# Binder edits against a Zobellviridae head-closure protein

The target is the head-closure protein from unclassified Zobellviridae.

Target sequence: MLAFVSAYTEDNSFQTNNTLHNVLLGTMQTSLAHTSVEIGGVLGVYDGAIEASILVSSDEPKYYDDIKSRVLHAGIIYQQECVLFIDDDGKATLVFMDKDTPSVHGMADVKFNRPTCDHTDLGNGMFLVCDFS

Starting minibinder sequence: DKVLKILKKEIKKVKKNKGATEEEKVSTADKLLQIILDAPELSPDQKLEYSVFVVESFSKLKDSPRWAIALVKLHHKFKLKIEEQHIEKLKKNN

A model of the two together, with the target as the first chain:
């Protein structure tokens, strides 16, 4: 599975947001250090704005529920609107922190040229897009 | 470049092997990325460039969401390994 969560908010300065990103990244890396779960920084591009985000990745289904719980908790603590999960079949789910807002479902795809739509920059010319239509 | 020549040769072999499973192709991609990681003549930037070349080449073998996700996982794993290797070298030089 892939899971994405940001620590960025519009109300904070860039410096504050970057500090929060590094704290969240370090917290997740420490709490999952005993596992094979891969945790690193990526860049989200939403409505033309760039925000740092965290990609949590695993091939081992035994960690999937723990990853989901930790990412959901981080989304609440860092006052995020939503978090993103992508299953091993490429099915994307946006889960909203507001419990009254239903999840949105779509499909993930990979691009090797920067998209014009909302996307994630995975680094080195690789990009992820989700189609929720 | 000796590494790039090896990569191109092995990718061509994978393209010709129509009987290979997705698991076997992912395993082959992982082996090629390990060759890149272990190449002492490559800089971290060259390792990243060559790793994206491998991943992009393998993305052209199949157009499926499941395959795309497997490649994202592979890319993320090796990006982190290259970064870890670079940090480790900096500590030895300090």
């Amino acid at each position: 599975m892939l899971a994405f969560v940001s620590a960025y908010t519009e109300d904070n300065s860039f410096q504050t947001n970057n500090t929060l990103h590094n704290v969240l990244l370090g917290t997740m890396q420490t709490s999952l250090a005993h596992t094979s779960v891969e945790i690193g920084g990526v860049l989200g591009v939403y409505d033309g704005a760039i925000e740092a985000s965290i990609l949590v990745s695993s091939d081992e289904p035994k960690y999937y529920d723990d990853i989901k719980s930790r990412v959901l908790h981080a989304g609440i603590i860092y006052q995020q609107e939503c978090v993103l999960f992508i299953d091993d079949d490429g099915k994307a789910t946006l889960v909203f922190m507001d419990k009254d807002t239903p999840s949105v479902h779509g499909m993930a795809d990979v691009k090797f040229n920067r998209p014009t739509c909302d996307h994630t920059d995975l680094g080195n010319g690789m990009f992820l897009v989700c189609d929720f239509s | 470049d000796k590494v790039l020549k090896i990569l191109k040769k092995e990718i061509k072999k994978v393209k010709k092997n129509k009987g290979a499973t997705e698991e076997e192709k992912v395993s082959t991609a992982d082996k090629l990325l390990q060759i890149i990681l272990d190449a002492p003549e490559l800089s971290p930037d060259q390792k990243l460039e060559y790793s994206v070349f491998v991943v992009e080449s393998f993305s052209k073998l199949k157009d499926s969401p499941r395959w795309a996700i497997a490649l994202v996982k592979l890319h993320h794993k090796f990006k982190l390994k290259i970064e870890e290797q670079h940090i480790e070298k900096l500590k030895k030089n300090n």

All structures and outcomes here are computed by a structure prediction model, and none is measured.

## The contact face of helix 4

Q: What does I69Y, in the binder's helix 4, do to the starting design?

A: It is predicted to weaken binding greatly. The binder's I69 rests against the target's L2, I86 and G90, a nonpolar patch suited to a branched hydrocarbon. Tyrosine may be too bulky for it, but the variant cannot be placed reliably on the target, so its contacts are unknown.

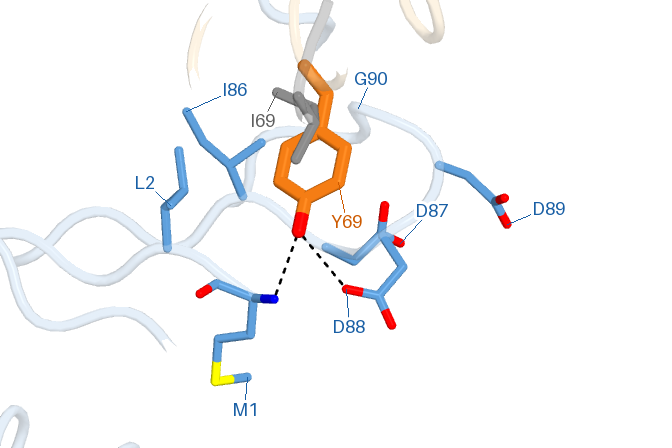
I69Y near the target's L2, I86 and G90, with the old side chain in gray, the new one in orange and target residues in blue. The close-ups each come from a single predicted structure, whose polar contacts are dashed; the text counts only contacts that most of the models share.

Q: How does K73Y, one turn along the helix, compare with the start?

A: Predicted affinity decreases sharply. K73 lies against the target's M1, S58 and D59, hydrogen bonds to the S58 backbone and forms a salt bridge with D88. Tyrosine has no positive charge to offer this acidic region, which may be why no dependable bound arrangement emerges.

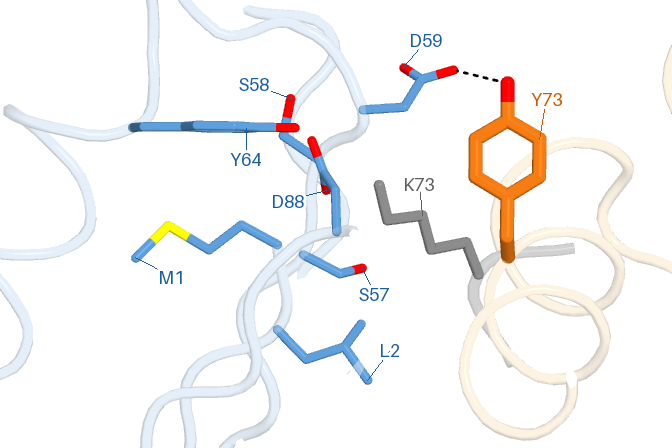
K73Y with the target's M1, S58, D59 and D88.

Q: What follows from L80E, farther along helix 4?

A: The modelled interaction gets much weaker. L80 contacts the target's E38 and I39. Glutamate would remove nonpolar surface and bring a negative charge close to E38. Repulsion is plausible, although the variant's position is too uncertain to show it.

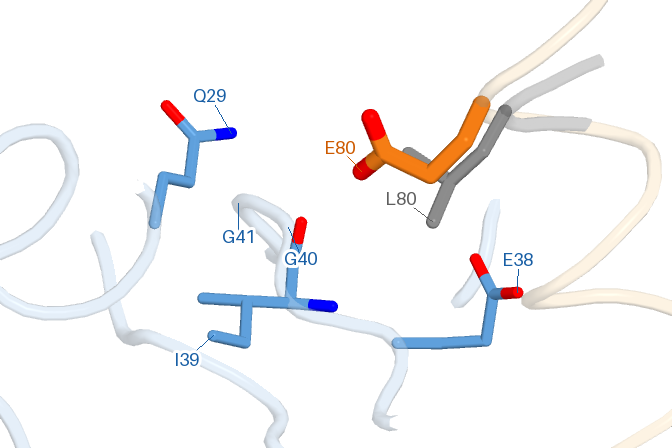
L80E beside the target's E38, I39 and G40.

Q: How does the V72Y variant fare?

A: It is far inferior by the score, and the start remains the running best. V72 sits among the target's L2, L122 and M126, all hydrophobic. The model finds no convincing placement with tyrosine, suggesting that a site that suits valine has little room for a large ring with a polar tip.

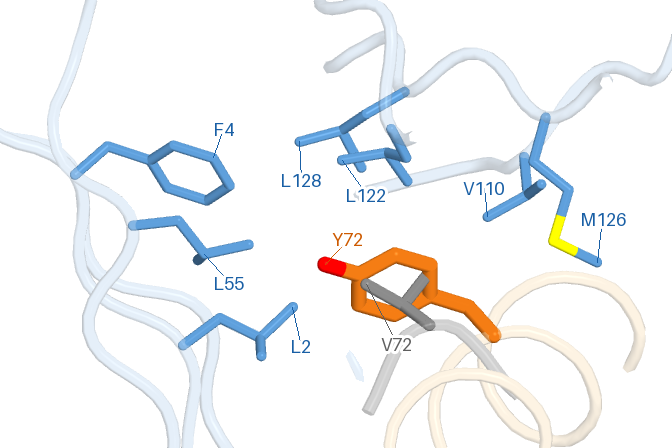
V72Y among the target's L2, L122 and M126.

Q: What happens when position 69 takes a small polar residue, in I69N?

A: Binding is predicted to be far weaker, again without a trustworthy complex. Asparagine is close to isoleucine in size, but its amide is a poor partner for the target's L2 and I86. Together with I69Y, this suggests that the site favors a side chain that is both compact and nonpolar.

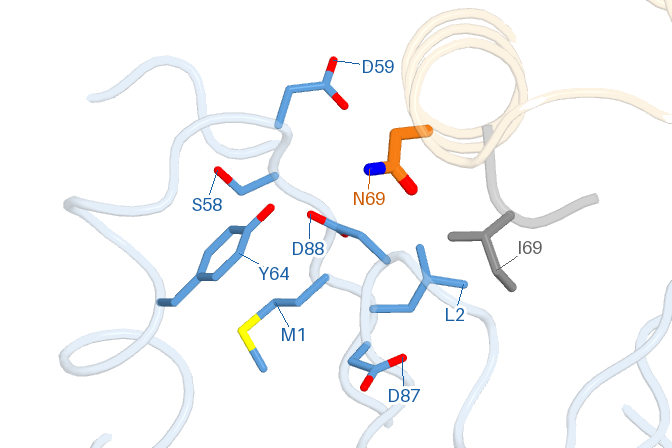
I69N, laid onto the earlier design's pose, with the target's M1, L2, D87 and D88.

## Helices 1 and 3

Q: What is the effect of V14A, in the binder's helix 1?

A: Predicted affinity increases, and this variant becomes the running best. Neither valine nor alanine makes a lasting contact with the target here, so the contacts do not explain the gain. Alanine generally favors helices more than valine does, making an effect on the binder's own fold possible.

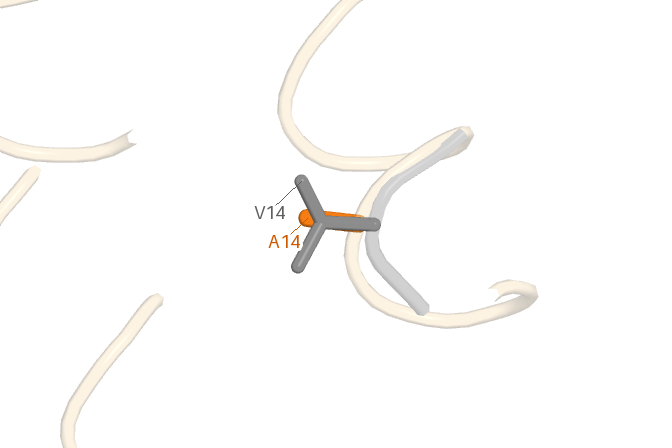
V14A, with no target residue close enough to be drawn.

Q: With V14A carried forward, what does V52G in helix 3 do?

A: It is predicted to strengthen binding and joins V14A in the running best. V52 presses against the target's loop residue N124, whereas glycine only grazes it. The binder's L48 also stops packing against N124, though it has a backbone hydrogen bond to that residue in the resulting design. Removing the side chain may let this polar loop settle more comfortably against the helix.

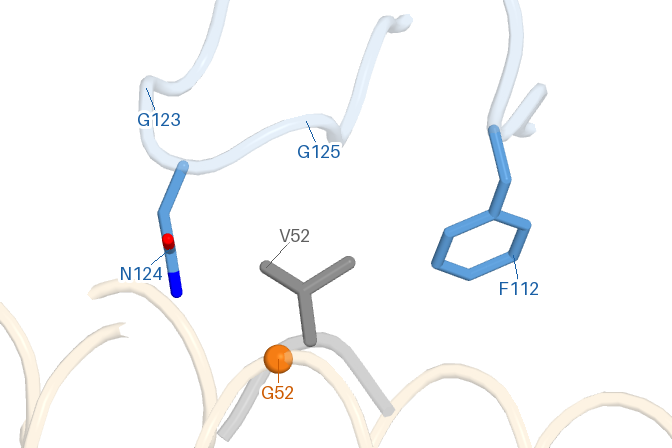
V52G near the target's F112, G123, N124 and G125.

## Along helix 4

Q: How does L71K change the design carrying V14A and V52G?

A: The modelled interaction gets much weaker. Both leucine and lysine only brush the target's M126, and the binder's K79 even regains a hydrogen bond to the target's L122 backbone that it had at the start. These contacts do not account for the drop. One possibility is that the charge disturbs the binder's own packing.

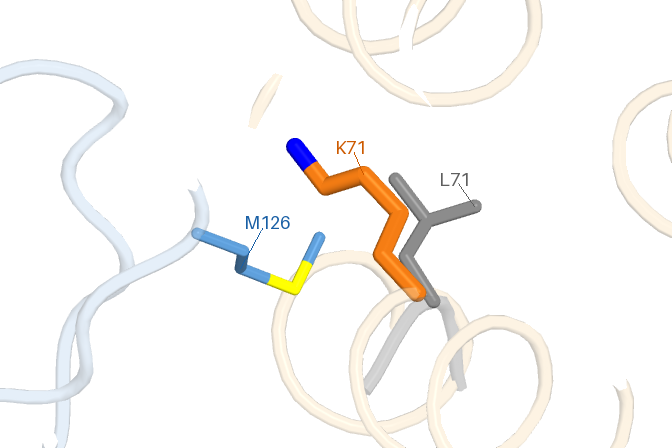
L71K with the target's M126.

Q: What comes of a branched, nonpolar side chain at position 73, in K73I?

A: Predicted affinity decreases steeply. Isoleucine still touches the target's S58 and D59 but loses the M1 contact, the S58 hydrogen bond and the D88 salt bridge. The binder's V55, A68 and I69 also lose contact with the target's F112, V110 and L2, respectively. Lysine's polar bonds may help seat the wider interface.

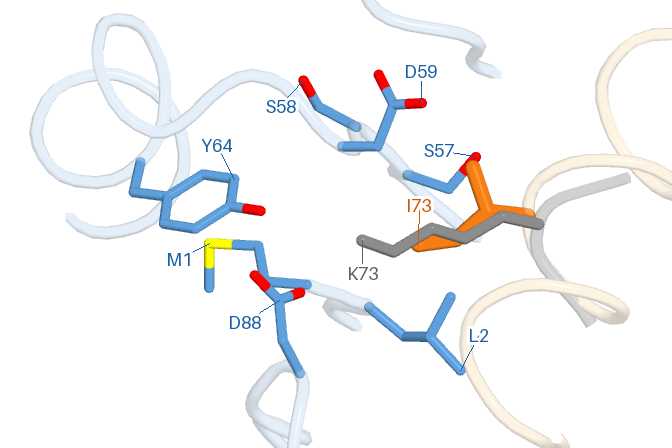
K73I beside the target's M1, S58, D59 and D88.

Q: And what of a short, polar one, in K73S?

A: This variant is also far inferior to the running best by the score. Serine makes only glancing contact with the target's L2 and S57. The binder's H76 trades its hydrogen bonds to the target's E38 and L55 backbones for one to S57. With aromatic, aliphatic and small polar replacements all faring badly, position 73 appears to need lysine's combination of reach and charge.

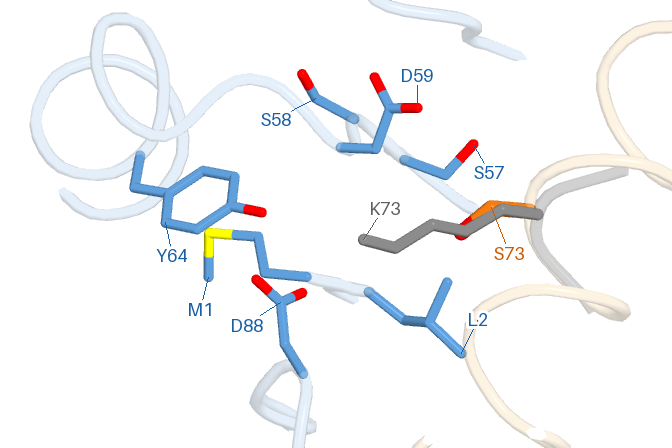
K73S with the target's L2, S57, S58 and D88.

Q: How does H76Q compare with the running best?

A: It is predicted to weaken binding. H76 hydrogen bonds to the backbones of the target's E38 and L55 and nestles against both residues and G40. Glutamine keeps only the interactions with L55. Histidine's flat ring, with its two nitrogens, seems better able to bridge these two target strands.

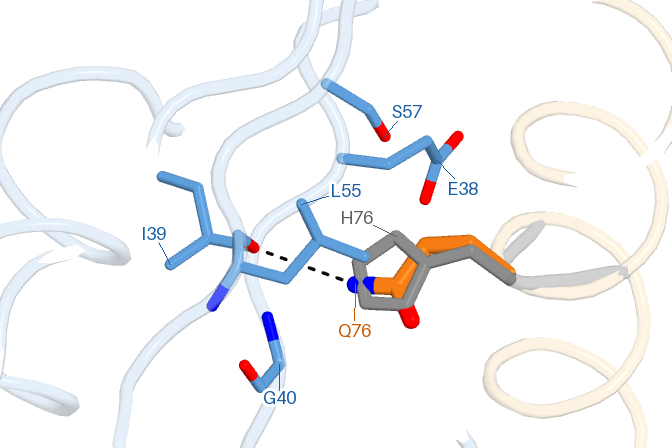
H76Q near the target's E38, G40 and L55.

Q: What does P65I do near the beginning of helix 4?

A: The modelled interaction gets far weaker. Proline rests on the target's M107, while isoleucine meets A108 and D109 instead. Helix 4 picks up other contacts, but helix 3 suffers: L48 loses its hydrogen bond to the target's N124, V55 its contact with M126, and E56 its contact with F112. Proline's rigidity may help both helices meet the target together.

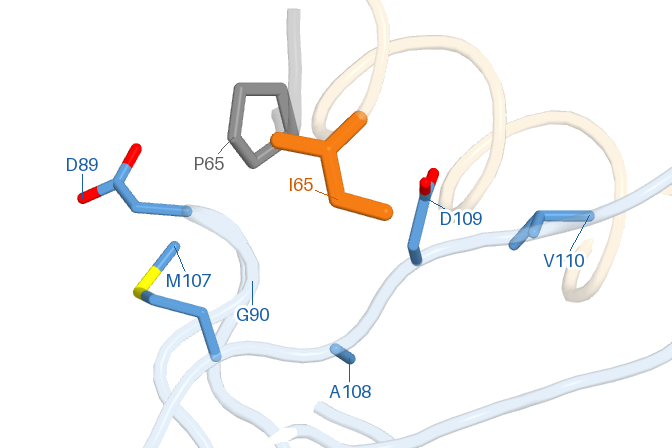
P65I alongside the target's M107, A108 and D109.

## Around the target's L122 to M126

Q: What happens with a larger ring at binder position 75, in H75Y?

A: Predicted affinity decreases. H75, in helix 4, hydrogen bonds to the backbones of the target's L122 and G123 and lies against L122, N124 and M126. Tyrosine keeps the M126 contact but hydrogen bonds to N124 instead, and the binder's V55, K73 and H76 each give up an interaction. The new bond apparently cannot replace histidine's hold on the backbone.

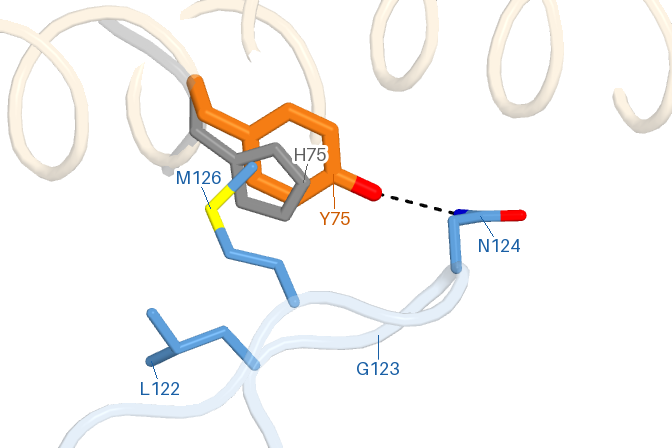
H75Y with the target's L122, G123, N124 and M126.

Q: How does V55I, in helix 3, fare?

A: Predicted binding is about the same, so the running best keeps valine. Both side chains lie against the target's F112 and M126, and the variant restores packing between the binder's L48 and the target's N124. This hydrophobic patch seems to accept an extra carbon without rewarding it.

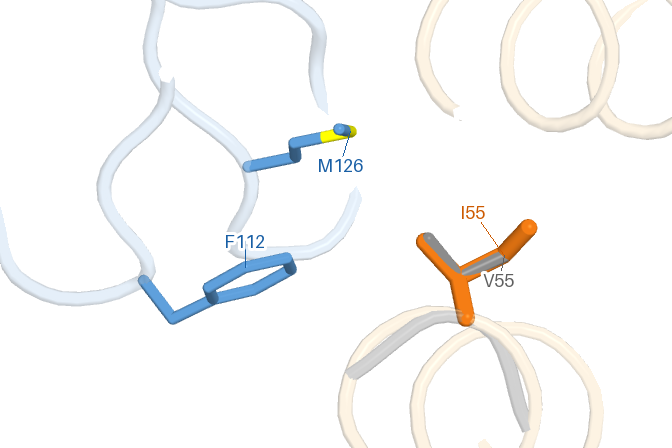
V55I beside the target's F112 and M126.

Q: What is the effect of an amide at position 75, in H75Q?

A: The variant is inferior by the score. Glutamine stays against the target's N124 and M126 but no longer packs against L122 or bonds to the L122 and G123 backbones. Tyrosine loses those same bonds, which supports the inference that histidine's geometry matters beyond a general ability to hydrogen bond.

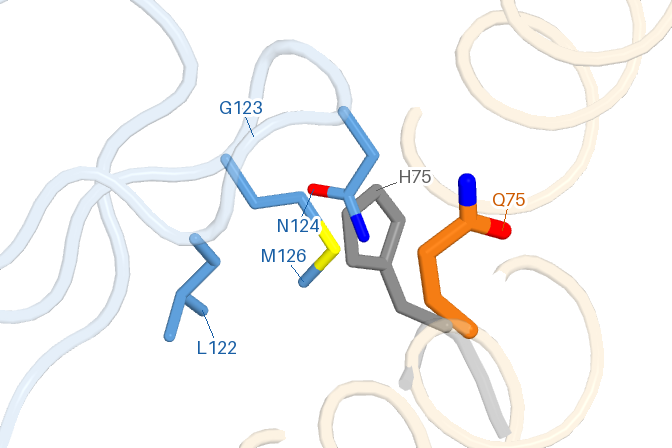
H75Q near the target's L122, G123, N124 and M126.

## Around the target's L2 and I86

Q: What does I69Y do with V14A and V52G in place?

A: It is again predicted to weaken binding greatly, and this time the contacts can be read. Tyrosine keeps the target's L2 but leaves I86 and G90 for M1, D87 and D88, hydrogen bonding to the M1 backbone. The binder's K73 loses its packing against M1 and S58 and switches its salt bridge from the target's D88 to D59. The ring appears to crowd K73 out of its site, and a new salt bridge from the binder's K62 to the target's D109 does not compensate.

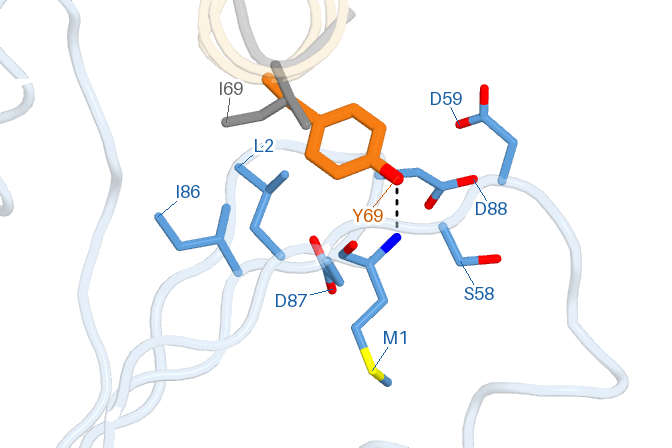
I69Y with the target's M1, L2, I86, D87 and D88.

## The whole interface

The best design overall carries V14A and V52G, and its predicted binding is far stronger than that of the start.

Final sequence: DKVLKILKKEIKKAKKNKGATEEEKVSTADKLLQIILDAPELSPDQKLEYSGFVVESFSKLKDSPRWAIALVKLHHKFKLKIEEQHIEKLKKNN

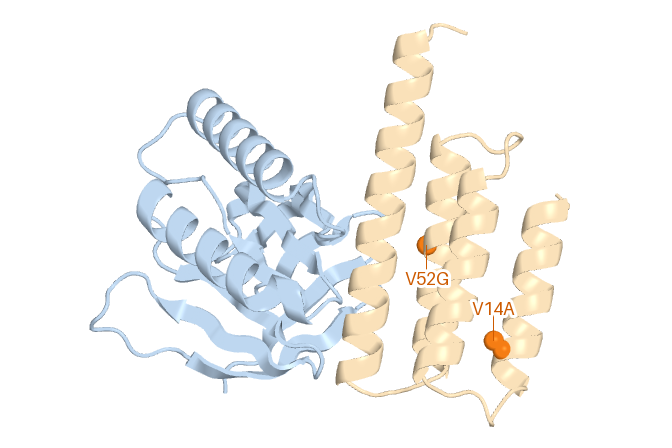
The final complex, with the target in pale blue, the binder in pale orange and the edited positions, V14A and V52G, as orange spheres.

The predictions favor an interface carried mainly by the binder's helix 4. Compact hydrophobic side chains suit its center, with I69 on the target's L2 and I86, and V72 on L2, L122 and M126. Around them, the favored binder has a long, positive K73 reaching the target's D88, and histidines at 75 and 76 bonding to the target's backbone. Proline is preferred to isoleucine at binder position 65. In helix 3, either valine or isoleucine serves at 55, and glycine is preferred to valine at 52. Away from the interface, alanine is preferred to valine at 14.

The predictions argue against tyrosine at binder positions 69 and 72, a polar residue at 69, an uncharged residue at 73, and replacements that give up the histidines' backbone bonds. They also favor keeping leucine over glutamate at 80, beside the target's E38, and over lysine at 71, even though that position scarcely meets the target.